Side-chain edits to a nanobody directed at a Thermofilum pendens protein

The target is a protein from Thermofilum pendens that contains a dinitrogenase iron-molybdenum cofactor biosynthesis domain, and the sequence used here may cover only part of it. The binder is a nanobody (VHH) of 122 residues. All structures and changes in binding described below come from computational prediction, and none is measured in the laboratory.

Target sequence: MKVLVPAVRVNDSLLLAPSADVCPLYAVYELEKGGFKLVKVVASRGSGSSALREAVESERPDIVIVPEAAEVRELEMLGVGVCRSRELEVEKALRELGGTPP

Starting nanobody sequence: QVQLVESGGGLVQAGGSLRLSCAASGRTSSIRRVGWFRQAPGKERDIVAAITASDGSTYYADSVKGRFTISRDNAKNTVYLQMNSLKPEDTAVYYCNAQYLGRSGRYLLSSWGQGTQVTVSS

Co-folded model of the target and the binder:
């Protein structure tokens, strides 16, 4: 399962970006039985909502992880799955996703 | 889960018509939205049309407005895309997409069909 995460780097950690549209990075993970693997980190391209669309169209993820309060209208228009997380750290959000059946 | 099966693709001359079908099975009562997307070679997958389960409201991409009509038959759990006045630029693989609510209510999940080829010759 391929997972796209809008992210910001703080020290040695990746944190969920507060907005999926306005973020410096998109992290791409592969979610496997018993774990996850970082595939790549790509710089956000375009401006605003076009950056999210471009990332989704380029990476074709199964799910995008967003903060609980994030707006998801554009993700609905892209037909991609959405998982909302309260976790601050990307890897904790991935463990939450991997531990919760859809 | 929700499973989707597309049908109705084929070869047609410009100006012709096709009707695509998307049959849904599984947790069909949880479906929030069904959409048709298309992808031409070397291009990204773009939305074509969508229908919202709750109120039947529709969306159309500008390139297909007035030519394509999305509709549904709830008794058959099937969504249709009627494509009229077809043009060579409509040539693509057409995919059905369903967004549906996961059991926990925290997830908006997505399922895709296998795709059906539409080829419009000039």
């Amino acid at each position: 399962m391929k997972v796209l995460v809008p992210a910001v780097r703080v020290n040695d950690s990746l944190l969920l970006a507060p907005s999926a549209d306005v973020c410096p990075l998109y992290a791409v993970y592969e979610l496997e039985k018993g774990g996850f693997k970082l595939v790549k980190v790509v710089a956000s391209r375009g401006s605003g909502s076009s950056a999210l669309r471009e990332a989704v169209e380029s990476e074709r993820p199964d799910i995008v992880i967003v903060p609980e309060a994030a707006e998801v209208r554009e993700l609905e228009m892209l037909g991609v799955g959405v998982c909302r997380s309260r976790e601050l750290e990307v890897e904790k959000a991935l463990r939450e996703l991997g531990g919760t059946p859809p | 889960q929700v499973q989707l099966v597309e049908s109705g693709g084929g070869l047609v001359q410009a100006g012709g018509s096709l009707r695509l079908s998307c049959a849904a099975s599984g947790r069909t009562s949880s479906i929030r939205r069904v959409g048709w997307f298309r992808q031409a070679p070397g291009k990204e997958r773009d939305i074509v049309a969508a229908i919202t389960a709750s109120d039947g409201s529709t969306y159309y991409a500008d390139s297909v407005k007035g030519r394509f009509t999305i509709s549904r038959d709830n008794a058959k759990n099937t969504v249709y895309l009627q494509m009229n006045s077809l043009k060579p630029e409509d040539t693509a693989v057409y995919y059905c997409n369903a967004q549906y609510l996961g059991r926990s209510g925290r997830y908006l999940l997505s399922s895709w069909g296998q795709g059906t080829q539409v080829t419009v010759s000039s």

Residues are numbered sequentially along each chain, not by an antibody convention. The site on the target runs from the helical residues E76, M77 and L78, through a loop at G79 and V80, into a strand spanning G81 to R84. It also takes in I63 on another strand, E96 and L97 on a later helix, and the tail from T100 to P102. In the starting model, the nanobody's CDR3 lies along the loop and strand, while its framework residues F37 and I47 and its CDR2 residue Y59 rest against the target's M77.

Each mutant is made from the baseline, meaning the best design up to that point, and is compared with it. The starting nanobody is the first baseline.

1. The first edit is L108T, in CDR3, where the leucine forms a main-chain hydrogen bond with the main chain of the target's V82. This mutant is predicted to bind the target far better. T108 keeps that pairing and adds a hydrogen bond from its side chain to the V82 backbone. Elsewhere, the binder's Y107 gains contact with the target's I63, and the binder's E44 no longer rests on the target's E57. Threonine favors an extended backbone and carries a hydroxyl close to it, so it probably suits a position that pairs with a target strand. L108T is carried forward.

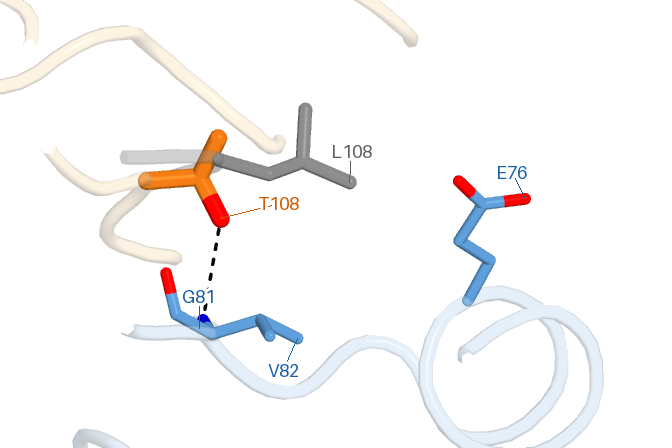
The L108T edit beside target residues E76, G81 and V82, with the old side chain in gray, the new one in orange and the target's residues in blue. Each close-up shows one of several predicted models, with close polar atoms joined by dashes; some don't hold up in repeat predictions, and the text doesn't count them.

2. Q99L replaces a CDR3 glutamine that lies against the target's G79 and donates a hydrogen bond to the backbone of V80. In predicted binding, the mutant outperforms the baseline. L99 gives up the hydrogen bond but stays against G79 and also packs on the target's E76. The side-chain bond from the binder's T108 to V82 disappears as well, so the gain comes despite a loss of polar contacts. A plausible reading is that nonpolar cover over the end of the helix is worth more here than a bond from a flexible amide. The baseline now carries L108T+Q99L.

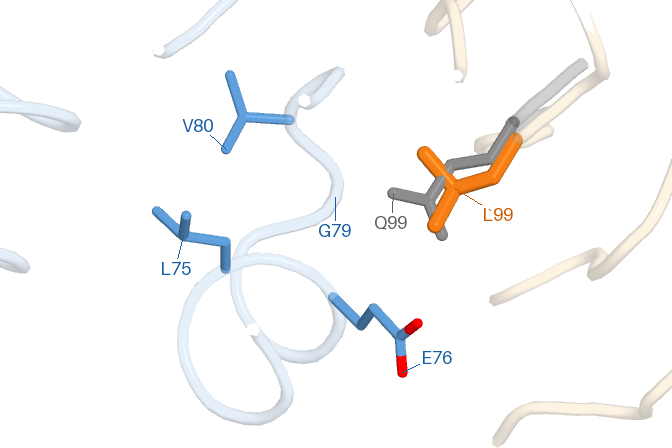
The Q99L edit with target residues L75, E76, G79 and V80.

3. S110D alters a CDR3 serine that hydrogen-bonds to the backbone of the target's G79 and sits against V80. With this edit, the nanobody is expected to bind much less strongly. The model cannot place the mutant on the target with confidence, so there are no new contacts to interpret. Aspartate normally cannot donate a hydrogen bond, and its charge would probably be hard to accommodate next to a backbone carbonyl and a valine. The serine is retained.

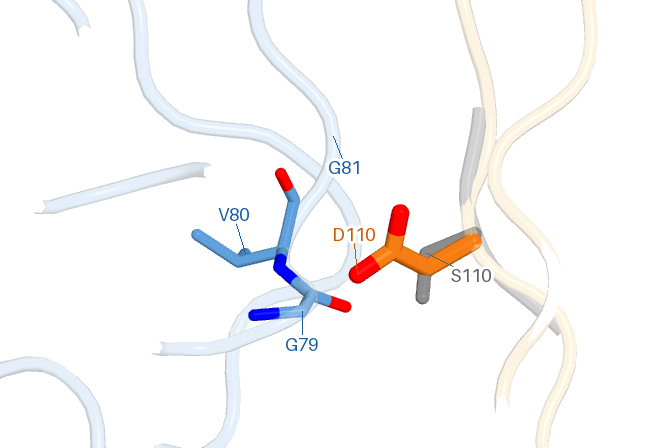
The S110D edit, laid onto the baseline's pose, with target residues G79, V80 and G81.

4. S110T adds a methyl group to the same serine, which touches the target's G79 and V80. Relative to the baseline, the edit greatly weakens the predicted association. T110 still bonds to the G79 backbone, but the packing on V80 is gone, and the binder's Y107 loses contact with the target's I63. Keeping a hydroxyl is therefore not enough. The branched side chain may be too wide for the space and may shift the neighboring part of CDR3. The baseline is unchanged.

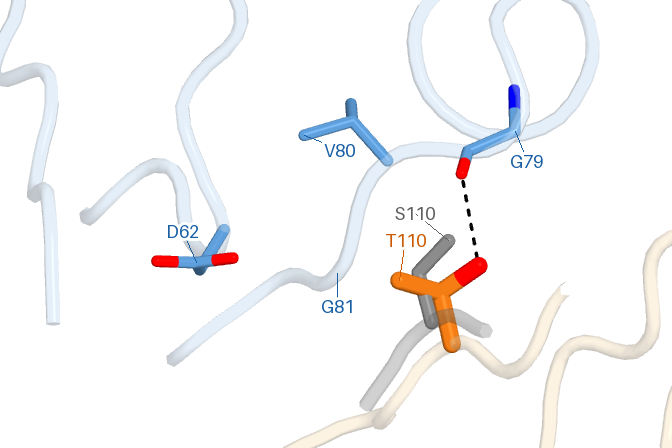
The S110T edit with target residues D62, G79, V80 and G81.

5. N97T changes the asparagine at the base of CDR3, which both packs against the target's G79 and hydrogen-bonds to its backbone. The mutant is predicted to bind far worse, and no reliable arrangement of the complex emerges. Glycine has no side chain, which leaves its backbone open to a partner of suitable length. Threonine's hydroxyl may simply not reach as far as the asparagine amide does, although this cannot be checked without a dependable structure. The edit is dropped.

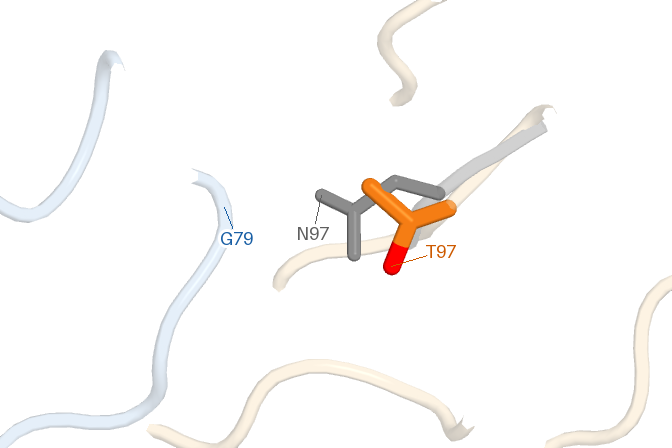
The N97T edit, laid onto the baseline's pose, with target residue G79.

6. Y107M replaces a CDR3 tyrosine that, in the current baseline, packs among the target's I63, C83, L97, T100 and P102 and hydrogen-bonds to the backbone at T100 and P101. The mutant's computed binding surpasses that of the baseline. M107 keeps all the packing partners without the hydrogen bonds, and the binder's R106 gains a main-chain bond with the target's R84. The pocket is largely nonpolar, and a flexible methionine probably fills it in a way that lets the adjacent backbone settle closer to the target's strand. The baseline becomes L108T+Q99L+Y107M.

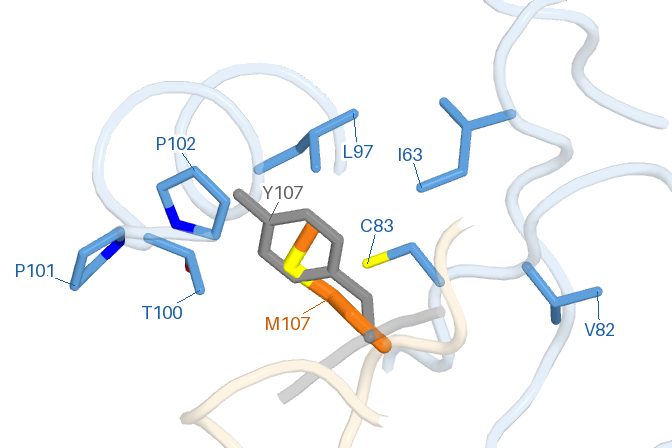
The Y107M edit with target residues I63, V82, C83, L97, T100, P101 and P102.

7. D55S removes a negative charge from CDR2, at a position with no consistent contact with the target. The edited nanobody is expected to bind about as strongly as before. S55 likewise makes no lasting contact, which probably explains the indifference. Hydrogen bonds appear elsewhere, from the binder's R33 to the backbone of the target's E76 and from the binder's Q39 to the target's R60, but they bring no evident benefit. The edit is not carried forward.

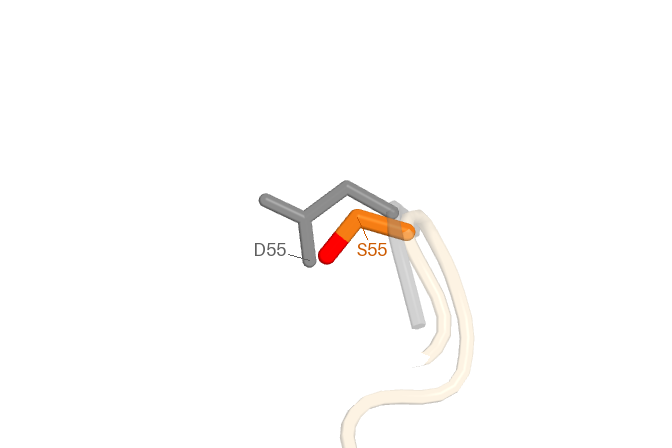
The D55S edit, with no target residue near enough to be drawn.

8. R106Q changes a CDR3 arginine that forms a salt bridge with the target's E96 and pairs through its main chain with R84. Relative to the baseline, the edit leaves the predicted association essentially unaltered. Q106 loses the salt bridge and keeps the main-chain bond. The charge pair thus seems to add little, perhaps because it competes with water, or because the target's own R84 and R86 nearby offset the attraction. The baseline keeps its arginine.

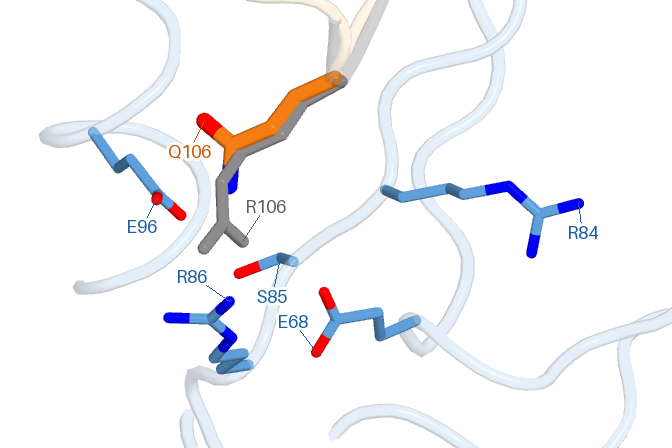
The R106Q edit with target residues E68, R84, S85, R86 and E96.

9. S110N puts a neutral amide in place of the serine that bonds to the target's G79 and packs on V80. This mutant is predicted to bind the target far worse, and its placement in the complex is uncertain. Asparagine is uncharged and can donate a hydrogen bond, so charge alone is unlikely to account for the sensitivity of this position. Together with the aspartate and threonine mutants, it suggests that there is little room for anything larger than serine. S110 stays.

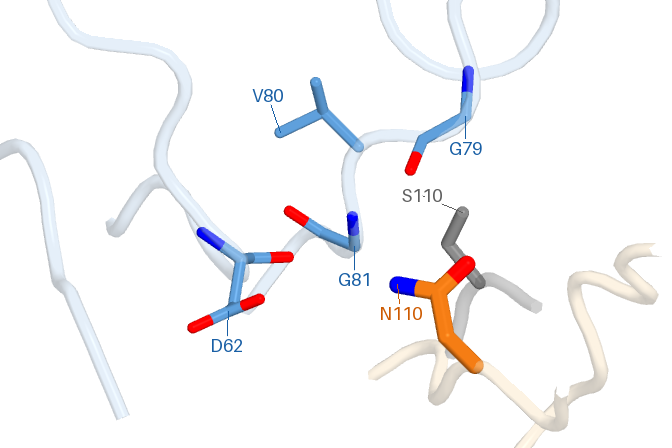
The S110N edit with target residues D62, G79, V80 and G81.

10. N97H substitutes an imidazole ring for the amide that packs on and bonds to the target's G79. In predicted binding, the mutant underperforms the baseline. H97 preserves both interactions, and the binder's R33 bonds to the backbone of the target's E76, but the binder's L99 loses its contact with G79. Histidine can place a donor at about the same distance as asparagine, which may be why it is less damaging than threonine, while its bulkier ring probably crowds the leucine. The asparagine is kept.

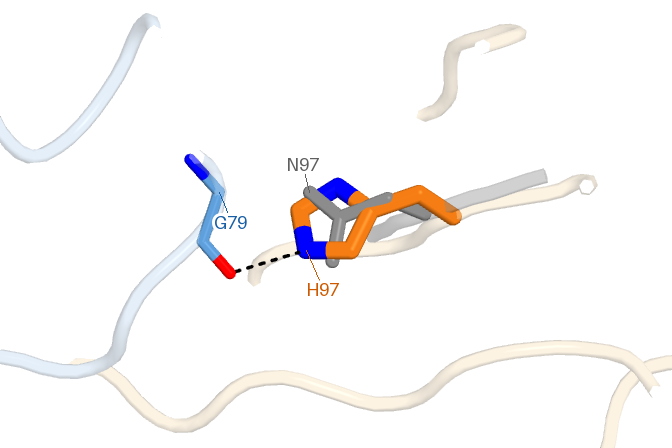
The N97H edit with target residue G79.

11. T108E revisits the binder position whose main chain pairs with the target's V82. With glutamate there, the nanobody is expected to bind much less strongly, and the model yields no trustworthy complex. Any explanation is therefore tentative. Glutamate lacks the short, branched shape of threonine, and it would bring a negative charge near the target's E76, a repulsion that neither leucine nor threonine incurs. T108 remains in the baseline.

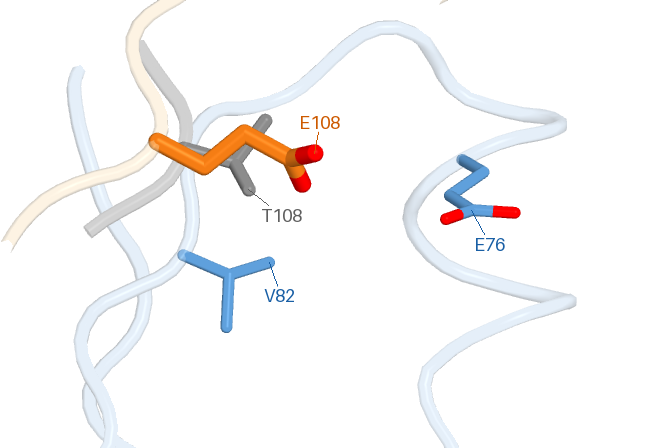
The T108E edit, laid onto the baseline's pose, with target residues E76 and V82.

12. M107A shortens the binder side chain that occupies the pocket formed by the target's I63, C83, L97, T100 and P102. Relative to the baseline, it weakens the predicted association. A107 reaches only C83. The binder's R106 loses its main-chain bond with R84 and its R103 no longer packs on P102, losses that a bond from its R33 to the target's E76 backbone does not make up. Methionine's advantage over tyrosine is thus unlikely to be a matter of smallness alone, since the pocket apparently needs to be filled. The methionine is retained.

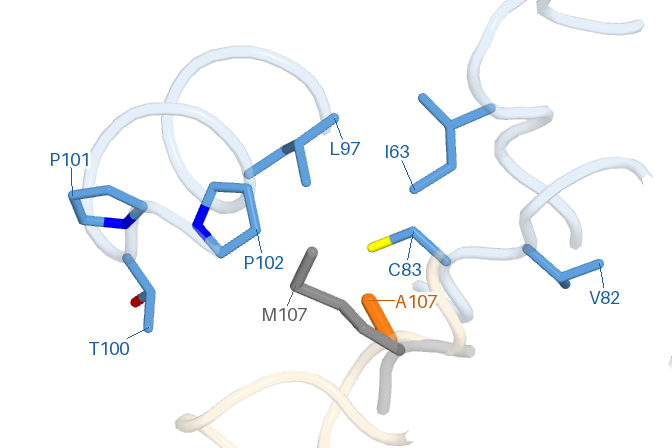
The M107A edit with target residues I63, V82, C83, L97, T100, P101 and P102.

13. L109F enlarges a CDR3 leucine that rests on the target's P102 in the current baseline. The mutant is predicted to bind worse. F109 keeps the contact with P102 and adds one with the target's I63, so the contacts themselves do not explain the decline. A rigid ring may fit less comfortably beside the pocket that the binder's M107 already occupies. The edit is not adopted.

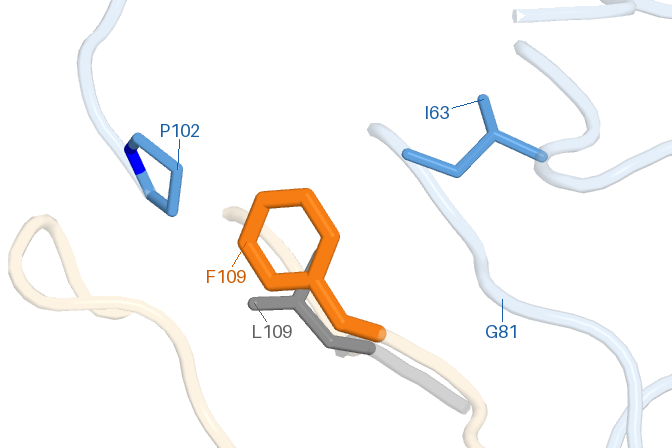
The L109F edit with target residues I63, G81 and P102.

14. Y59L replaces the CDR2 tyrosine that packs against the target's M77. The mutant's computed binding parallels that of the baseline. L59 also packs on M77, and the peripheral hydrogen bonds seen with D55S recur, from the binder's R33 and Q39 to the target's E76 and R60 respectively. The methionine seems to need only a nonpolar neighbor here, with no particular requirement for a ring or hydroxyl. The baseline stands.

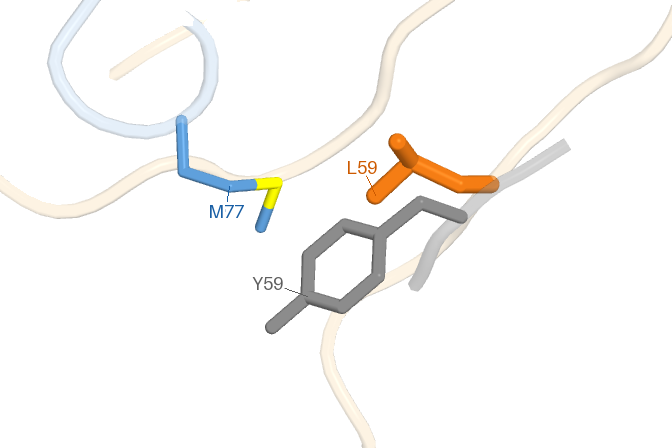
The Y59L edit with target residue M77.

15. S110M places a long, nonpolar side chain where the binder's serine meets the target's G79 and V80. So edited, the nanobody is expected to bind much less strongly. It docks in a different orientation, in which M110 has no persistent contact with the target. Methionine offers no hydroxyl for G79 and is much larger than serine, so it probably cannot be housed in the original arrangement. The serine is again retained.

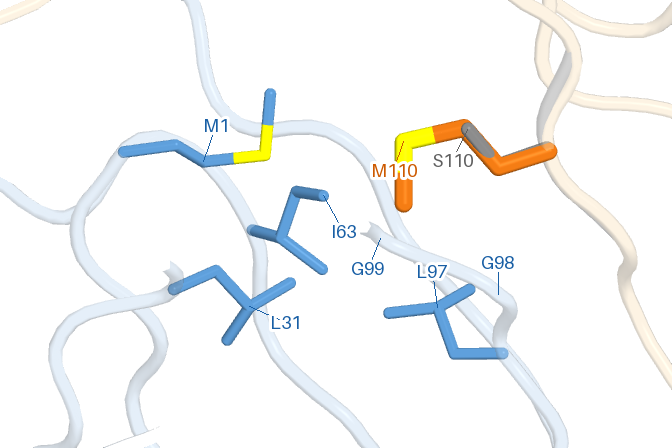
The S110M edit, with the old binder laid onto the mutant's pose, among target residues M1, L31, I63, L97, G98 and G99.

16. R32K exchanges one positive side chain for another in CDR1, where the arginine makes no regular contact with the target. Relative to the baseline, the edit makes no appreciable difference to the predicted association. K32 only grazes the target's E76, as might be expected of a conservative change at the margin of the interface. It is not carried forward.

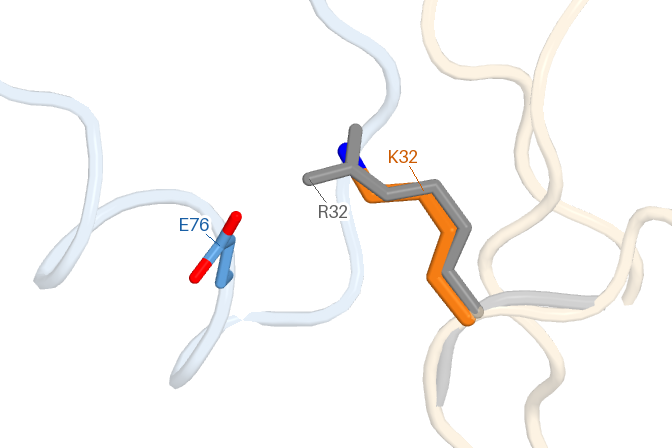
The R32K edit with target residue E76.

The best design overall is L108T+Q99L+Y107M, with all its edits in CDR3. It is predicted to bind far better than the starting nanobody, and its interface is modelled with confidence.

Final nanobody sequence: QVQLVESGGGLVQAGGSLRLSCAASGRTSSIRRVGWFRQAPGKERDIVAAITASDGSTYYADSVKGRFTISRDNAKNTVYLQMNSLKPEDTAVYYCNALYLGRSGRMTLSSWGQGTQVTVSS

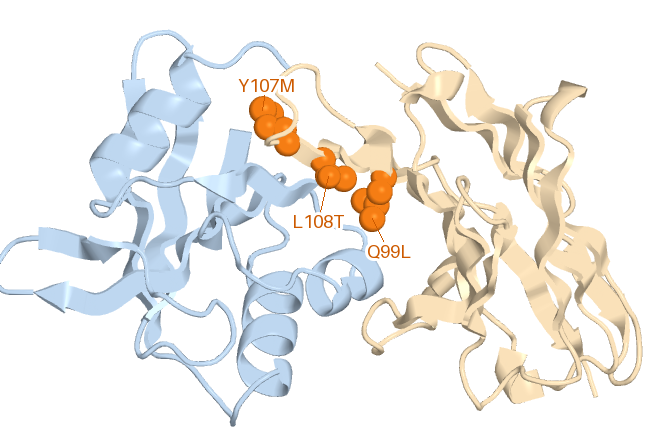
The whole final complex, with the target in pale blue, the binder in pale orange and the side chains that differ from the start as orange spheres.

The predictions favor a binder whose CDR3 fits closely around the target's G79 and pairs, main chain to main chain, with V82 and R84. At G79, they favor compact hydrogen-bond donors, namely asparagine at binder position 97 and serine at 110, with leucine at 99 covering G79 and E76. Along the strand they favor threonine at 108. The pocket of I63, C83, L97, T100 and P102 is best served by a long, flexible, nonpolar side chain at 107, methionine among those tried, with leucine beside it at 109. The binder's F37 and I47 provide nonpolar cover for the target's M77, though neither is tested, and tyrosine and leucine serve about equally there at position 59.

The predictions disfavor enlarging the binder's S110, replacing N97 with threonine or histidine, placing glutamate at 108, emptying the pocket at 107 and putting phenylalanine at 109. The salt bridge from position 106 and the edits at 32 and 55 matter little. On this target, the fit of side chains along the loop, strand and pocket appears to count for more in predicted binding than the mere addition of contacts.